Nanobody substitutions against an acyl carrier protein

A serine in an Asp-Ser-Leu motif, where acyl carrier proteins normally bear their phosphopantetheine arm, marked this largely helical, acidic site. The target was the Act minimal PKS acyl carrier protein of Amycolatopsis cihanbeyliensis.

Target sequence: MRTFTFADLQDALDASLGAGNAIPLYEHNLDTTYDELGVDSLTLYELVTRIQDNFAVAVTDDQVDQMTTPRRTLDTVNARLADGAETTA

Starting nanobody: QVQLVESGGGLVQAGGSLRLSCAASGNIFRLLRVGWYRQTPGSQRELVATILLSFRSSAGNTNYVDSVKGRFTISGDNAKNTVYLQMSSLKPEDTAVYYCNLYGWNSESRQLGEYWGQGTQVTVSS

The two are predicted to dock like this:
Amino acid sequence: MRTFTFADLQDALDASLGAGNAIPLYEHNLDTTYDELGVDSLTLYELVTRIQDNFAVAVTDDQVDQMTTPRRTLDTVNARLADGAETTA
Amino acid sequence: QVQLVESGGGLVQAGGSLRLSCAASGNIFRLLRVGWYRQTPGSQRELVATILLSFRSSAGNTNYVDSVKGRFTISGDNAKNTVYLQMSSLKPEDTAVYYCNLYGWNSESRQLGEYWGQGTQVTVSS
């Protein structure tokens, strides 16, 4: 069974931010909003695009609007992976 | 398909004003980053202004090339999927084809996309 982990989220965020723009995630900031973390809206949508491609998962427009924190991102992606009748390896 | 419709270009006397508009049609859920570029014949396309739009606050982060600071203002309206460039105190050196560029979330594909307009001519007479 495929899951979307904390490490997966950090890797996707790093890739979306580009070199030299790291924003490290910790347990204590999982409920901090992306705005407060310094992740702008463009970076967030790049992150979502990357997650959908890498994990073969689709996220709805409303779900992206609700991804205001790293924890909500983890929860939403894992719920979509659990709900989907996907044919990934 | 997403299409960009540019308007507001034309001929204006030096010192005058124009307002360019760029509206996205199709299935764009959010405009995220938009910009205006300009190009004269024989030159590379030059960035004029960009804005990073926020759906949580009304304020966007703007950036301008030095030659237009204080004269041009970029703004966006996600409710209309439209971006604007207000140009004032126009100079003959502002004569160019102006292109809008946007990054937006496409609700049909559920992916970020980049789109370009076809360009609108701005001519500033001395």
């Amino acid at each position: 069974m495929r899951t979307f982990t904390f490490a997966d989220l950090q890797d996707a965020l790093d890739a979306s931010l580009g070199a030299g723009n790291a924003i490290p995630l910790y347990e204590h900031n999982l409920d901090t909003t992306y705005d407060e973390l310094g992740v702008d809206s463009l970076t967030l949508y790049e992150l979502v695009t990357r997650i959908q491609d890498n994990f073969a998962v689709a996220v709805t427009d409303d779900q992206v609007d609700q991804m205001t924190t790293p924890r909500r991102t983890l929860d939403t992606v894992n719920a979509r992976l659990a709900d989907g009748a996907e044919t990934t390896a | 398909q997403v299409q960009l419709v540019e308007s507001g270009g034309g001929l204006v006397q030096a010192g005058g004003s124009l307002r360019l508009s760029c509206a996205a049609s199709g299935n764009i859920f959010r405009l995220l980053r938009v910009g205006w570029y300009r190009q004269t014949p024989g030159s590379q396309r030059e960035l004029v202004a960009t804005i990073l739009l926020s759906f949580r606050s009304s304020a966007g982060n703007t950036n301008y090339v030095d030659s237009v600071k204080g004269r041009f203002t970029i703004s966006g309206d996600n409710a209309k999927n439209t971006v604007y460039l207000q140009m004032s105190s126009l100079k003959p050196e502002d004569t160019a084809v102006y292109y809008c560029n946007l990054y937006g979330w496409n609700s049909e594909s559920r992916q970020l996309g980049e789109y370009w307009g076809q360009g609108t001519q701005v001519t500033v007479s001395s």

All structures and binding changes described here were computational predictions, not observations. Numbering ran sequentially along each chain, without an antibody scheme.

Initially, binder Leu32, Arg33, Leu52, Tyr103 and Leu112 surrounded target Leu42, while binder Leu32, Phe55 and Trp105 lay against target Tyr45. Binder Arg30 and Arg56 formed salt bridges with target Asp65 and Asp35, respectively. Each candidate was built from, and compared with, the parent sequence, meaning the best design so far.

(1) The pair p.Phe29Leu + p.Gln111Arg was predicted to be neutral. In CDR1, leucine gave up the phenylalanine's packing against target Asp61 and Asp65. In CDR3, arginine turned a hydrogen bond with target Asp53 into a salt bridge and leaned on Thr49. Loss and gain may have cancelled, and neither substitution was kept.

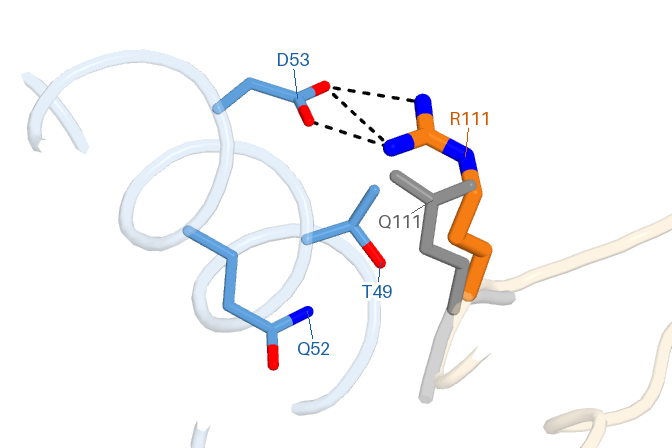
Binder p.Gln111Arg near target Thr49, Gln52 and Asp53, with the old side chain gray, the new one orange and target residues blue. These views use one predicted model apiece and draw its polar contacts as dashes; the description keeps to bonds found in a majority of the models.

(2) With p.Phe55Tyr + p.Tyr103Ile, the modelled interface improved. Tyrosine in CDR2 packed against target Ser41 and Tyr45 just as phenylalanine had, while isoleucine in CDR3 largely withdrew from target Leu42. These contacts did not explain the gain, but both substitutions entered the parent sequence.

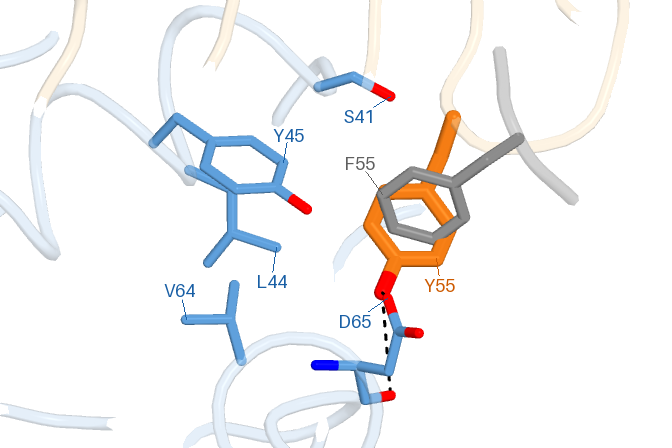
Binder p.Phe55Tyr near target Ser41, Tyr45 and Asp65.

(3) The candidate p.Ser54Lys + p.Leu112Ile ranked about level with the parent sequence. Lysine in CDR2 only grazed target Asp35 and Ser41, and isoleucine in CDR3 preserved leucine's packing on target Leu42, Tyr45 and Glu46. Binder Tyr55 shifted from target Ser41 toward Val64 and Thr68. The pair was set aside.

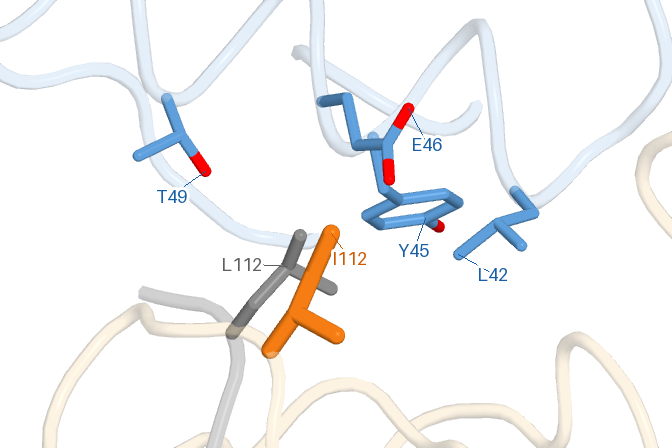
Binder p.Leu112Ile near target Leu42, Tyr45 and Glu46.

(4) Alone, p.Tyr55Ile was predicted to be neutral. Ring packing against target Ser41 and Tyr45 gave way to a hydrogen bond from the binder's backbone to Ser41. An aromatic ring therefore seemed dispensable here, although the parent sequence stayed unchanged.

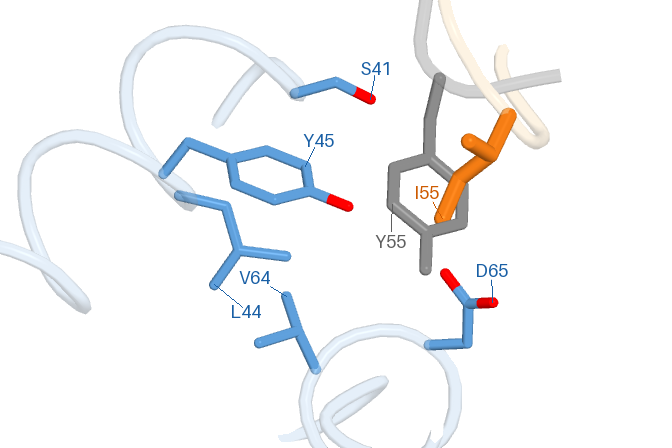
Binder p.Tyr55Ile near target Ser41, Leu44 and Tyr45.

(5) The combination p.Leu53Phe + p.Ser54Lys + p.Tyr55Ile + p.Gln111Arg was more likely to bind, by the model. Binder Ile55 now nestled against target Tyr34, Asp40, Ser41 and Leu44, and binder Leu52 reached target Asp40. Arginine at 111 formed a salt bridge with target Asp53, which glutamine had only brushed. Binder positions 53 and 54 remained peripheral. Since isoleucine alone had been neutral, the gain probably depended on its companions. All four were carried forward.

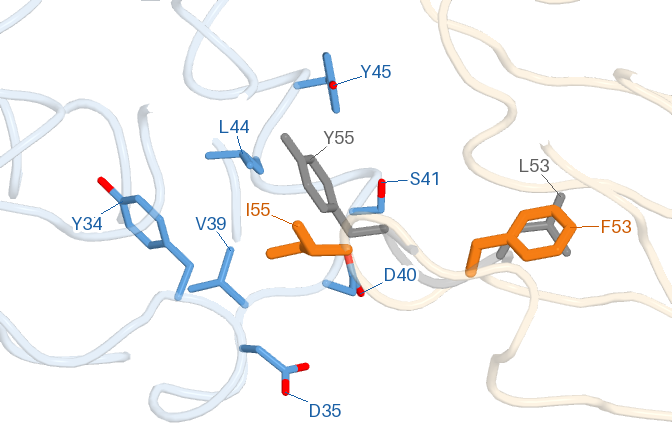
Binder p.Tyr55Ile + p.Leu53Phe near target Tyr34, Asp40, Ser41 and Leu44.

(6) With p.Phe29Met + p.Leu52Ala, the modelled interface deteriorated. Flexible methionine found no lasting contact where phenylalanine had covered target Asp61 and Asp65. Alanine lost leucine's packing on target Asp40 and Leu42. Because losing the Phe29 contacts had been tolerated in candidate 1, the truncation was the likelier cause, though it was not isolated.

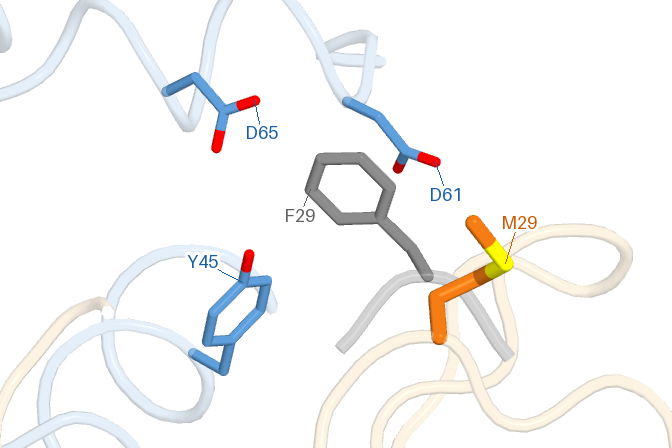
Binder p.Phe29Met near target Tyr45, Asp61 and Asp65.

(7) The set p.Leu32Tyr + p.Lys54Arg + p.Arg56Pro + p.Ile103Phe ranked far worse. No reliable bound arrangement emerged. In the parent sequence, Leu32 had fitted against target Ser41, Leu42 and Tyr45, while Arg56 had engaged Asp65 and the backbone of Val64 and Asp65. Proline could supply neither that charge nor those hydrogen bonds, but blame could not be apportioned.

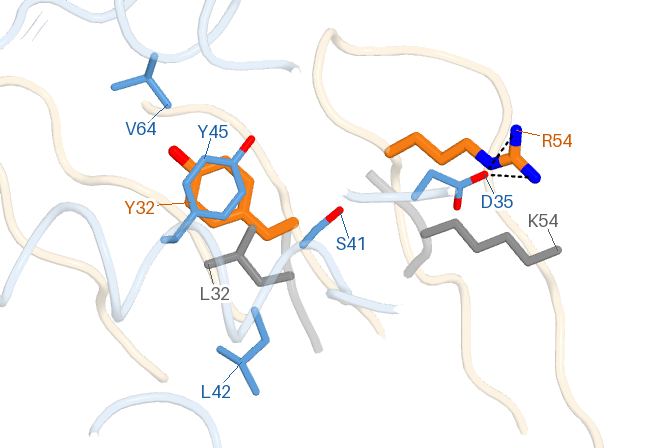
Binder p.Leu32Tyr + p.Lys54Arg near target Asp35, Ser41, Leu42 and Tyr45.

(8) The substitution p.Leu112Phe was predicted to be strongly deleterious. Leucine had packed against target Leu42, Tyr45 and Glu46, whereas phenylalanine retained only Glu46. Both side chains are hydrophobic, so the broad, flat ring was probably the wrong shape for this stretch of helix.

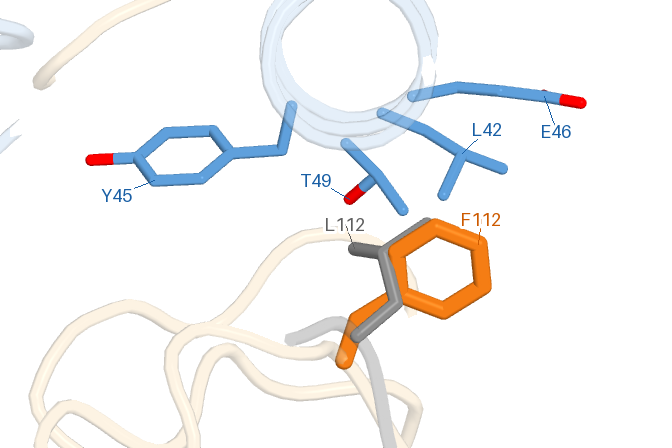
Binder p.Leu112Phe near target Leu42, Tyr45 and Glu46.

(9) A candidate bearing p.Arg30Leu + p.Leu32Lys was much less likely to bind, by the model. Its placement was too uncertain to interpret. The substitutions removed a CDR1 arginine that had engaged target Tyr45 and Asp65, and put a charge where leucine had met target Leu42 and Tyr45. Burying that charge would plausibly be costly.

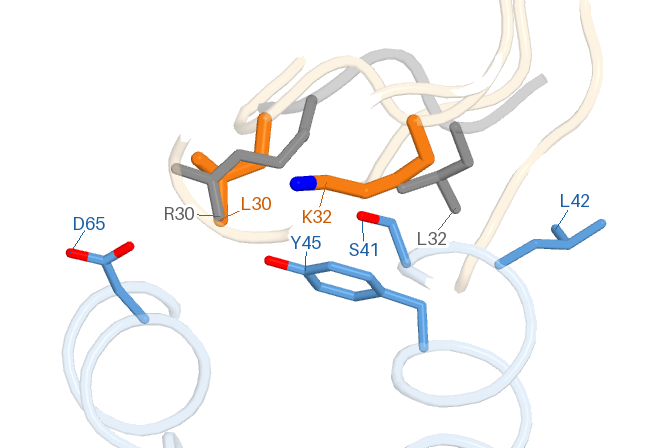
Binder p.Leu32Lys + p.Arg30Leu near target Leu42, Tyr45 and Asp65.

(10) After p.Ile55Gln, the modelled interface deteriorated sharply. Packing against target Tyr34, Asp40, Ser41 and Leu44 disappeared, leaving a hydrogen bond from the binder's backbone to Ser41. Binder Arg30 also lost its hydrogen bond to target Tyr45. A polar amide apparently could not replace compact hydrocarbon in this recess.

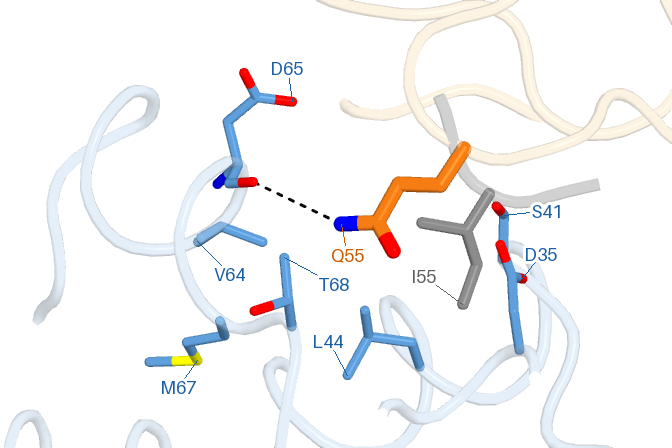
Binder p.Ile55Gln near target Asp35, Ser41 and Leu44.

(11) The pair p.Ile55Ser + p.Arg110Lys ranked worse. Serine abandoned the same recess, its backbone bonding to target Asp35 instead. Lysine in CDR3 preserved the backbone hydrogen bond to target Gln52 and added a salt bridge with Asp61. As with glutamine, lost packing at binder position 55 seemed the likely cost.

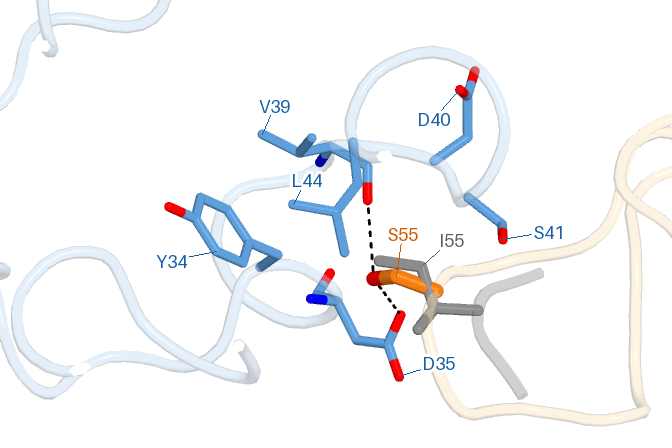
Binder p.Ile55Ser near target Tyr34, Asp35, Asp40 and Leu44.

(12) Together, p.Phe29Trp + p.Arg110Tyr were predicted to be highly deleterious. Tryptophan kept contact with target Asp61 but lost Asp65. Tyrosine retained the backbone bond to target Gln52 and also pressed on Asp61. Binder Ser107 lost its hydrogen bond to that aspartate, and binder Ile55 slipped off target Asp40 and Leu44. Crowding by the rings may have displaced the nanobody.

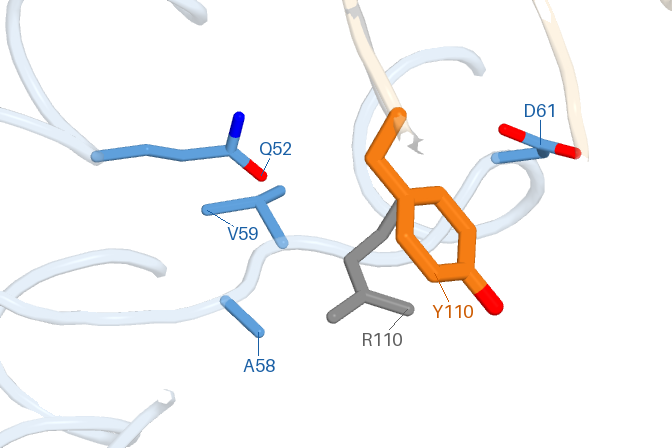
Binder p.Arg110Tyr near target Gln52, Val59 and Asp61.

(13) By itself, p.Arg30Leu made the nanobody less likely to bind, by the model. Leucine still rested on target Tyr45 but could reproduce neither arginine's hydrogen bond to it nor the salt bridge with Asp65. The smaller penalty suggested that Lys32 had added to the damage in candidate 9.

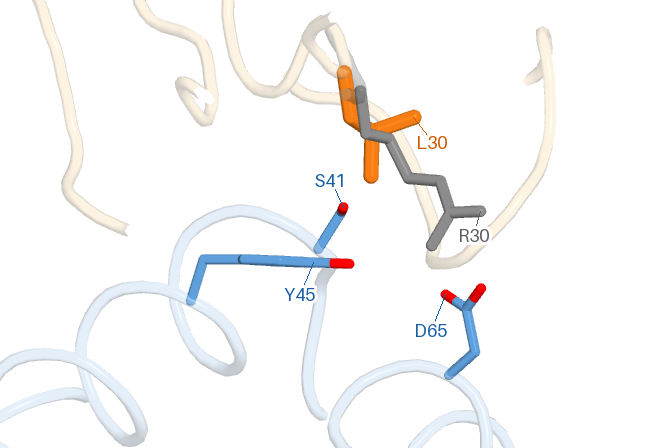
Binder p.Arg30Leu near target Ser41, Tyr45 and Asp65.

(14) The substitution p.Leu112Ala ranked worse. Alanine lost the packing on target Leu42, Tyr45 and Glu46 and scarcely reached Thr49. Read alongside phenylalanine, this suggested a need for intermediate size, with too little bulk tolerated better than too much.

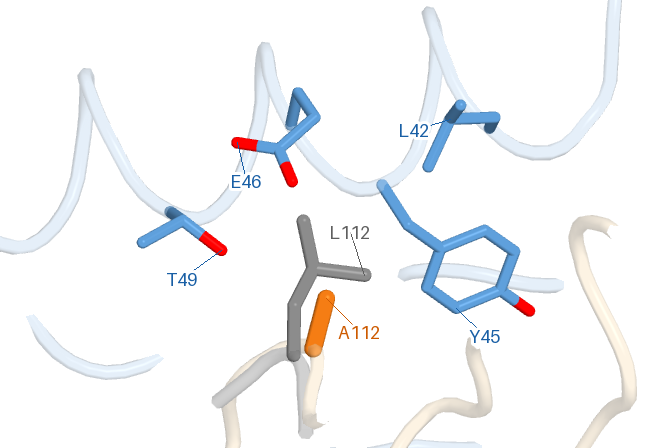
Binder p.Leu112Ala near target Leu42, Tyr45, Glu46 and Thr49.

(15) With p.Leu32Tyr alone, the modelled interface deteriorated. Tyrosine kept leucine's partners, target Ser41, Leu42 and Tyr45. However, binder Arg30 left Tyr45 and binder Leu52 left target Asp40. The larger ring seemed to unsettle its neighbours, despite new contacts from binder Ile55 and Trp105.

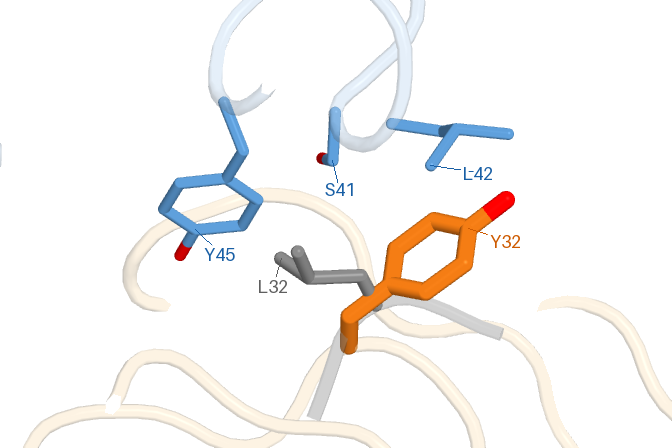
Binder p.Leu32Tyr near target Ser41, Leu42 and Tyr45.

(16) The candidate p.Arg30Asn + p.Arg110Met ranked far worse. Asparagine kept a hydrogen bond to target Tyr45 but lost the packing there and the Asp65 salt bridge. Methionine retained the backbone bond to target Gln52 and touched Thr60, while binder Leu112 came off target Leu42. Removing two positive charges beside an acidic surface probably contributed.

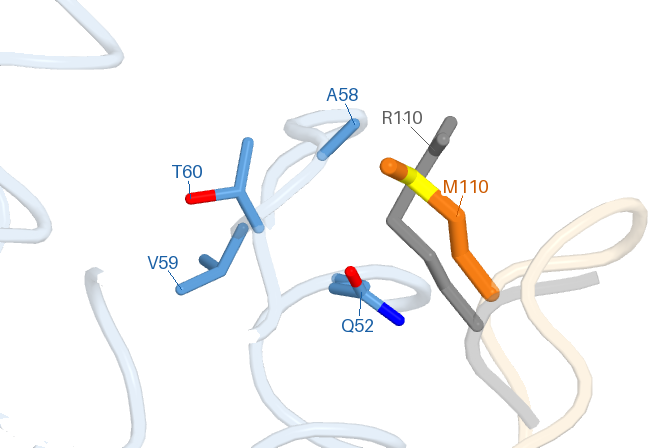
Binder p.Arg110Met near target Gln52, Val59 and Thr60.

(17) The pair p.Arg110Phe + p.Leu112Asp was predicted to be severely deleterious. The model could not settle on a complex. Arginine's backbone had bonded to target Gln52, and leucine had covered target Leu42, Tyr45 and Glu46. Aspartate would bring negative charge against hydrophobic surface and a glutamate, a plausible but unisolated cause.

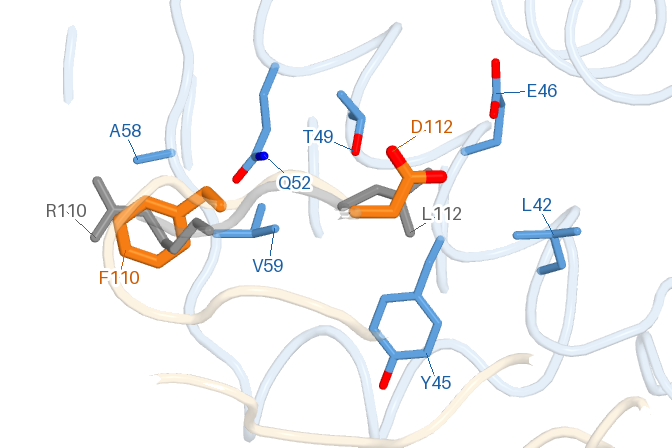
Binder p.Arg110Phe + p.Leu112Asp near target Leu42, Glu46 and Gln52.

(18) On its own, p.Leu112Ile was predicted to be beneficial. Isoleucine packed against the same target residues, Leu42, Tyr45 and Glu46, while binder Ile55 additionally reached target Val39. Different branching may have subtly reseated the nanobody. The substitution was kept, although it had shown no benefit alongside p.Ser54Lys in the earlier background of candidate 3.

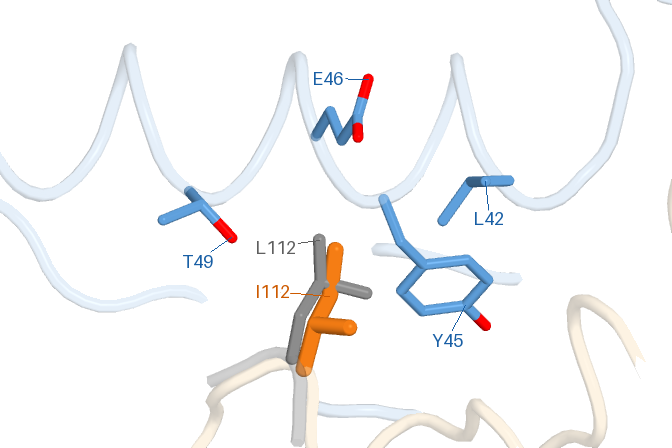
Binder p.Leu112Ile near target Leu42, Tyr45, Glu46 and Thr49.

Candidate 18 was the best overall, differing from the start by p.Leu53Phe + p.Ser54Lys + p.Phe55Ile + p.Tyr103Ile + p.Gln111Arg + p.Leu112Ile. It ranked far better than the starting nanobody, with moderate confidence in its predicted interface.

Final nanobody: QVQLVESGGGLVQAGGSLRLSCAASGNIFRLLRVGWYRQTPGSQRELVATILFKIRSSAGNTNYVDSVKGRFTISGDNAKNTVYLQMSSLKPEDTAVYYCNLIGWNSESRRIGEYWGQGTQVTVSS

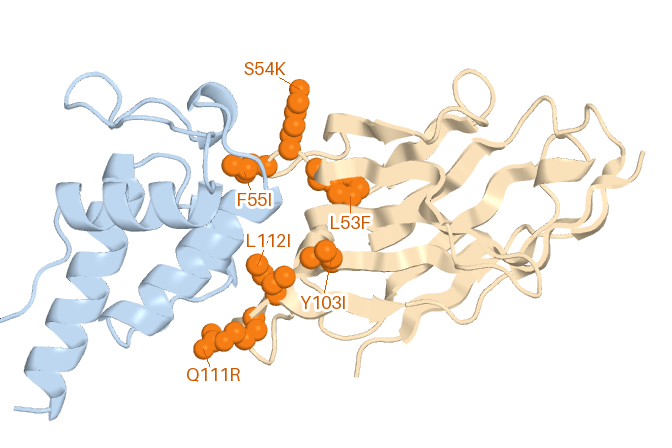
The final complex, with the target pale blue, the binder pale orange and side chains differing from the start as orange spheres.

For this target, the predictions favored medium-sized aliphatic side chains at the centre. Binder Leu32 and Ile112 covered target Leu42 and Tyr45, with Leu52 and Trp105 packing alongside, while binder Ile55 occupied the recess by target Tyr34, Val39 and Leu44. They favored positive charge at the rim, most clearly binder Arg30 against target Asp65. Binder Arg111 against target Asp53, and the retention of Arg56 and Arg110, were supported only by combined substitutions.

The predictions disfavored aromatic rings at binder positions 32 and 112, truncation at 112, polar residues at 55 and loss of arginine at 30. Less certainly, they also counted against charges at 32 or 112 and truncation at 52.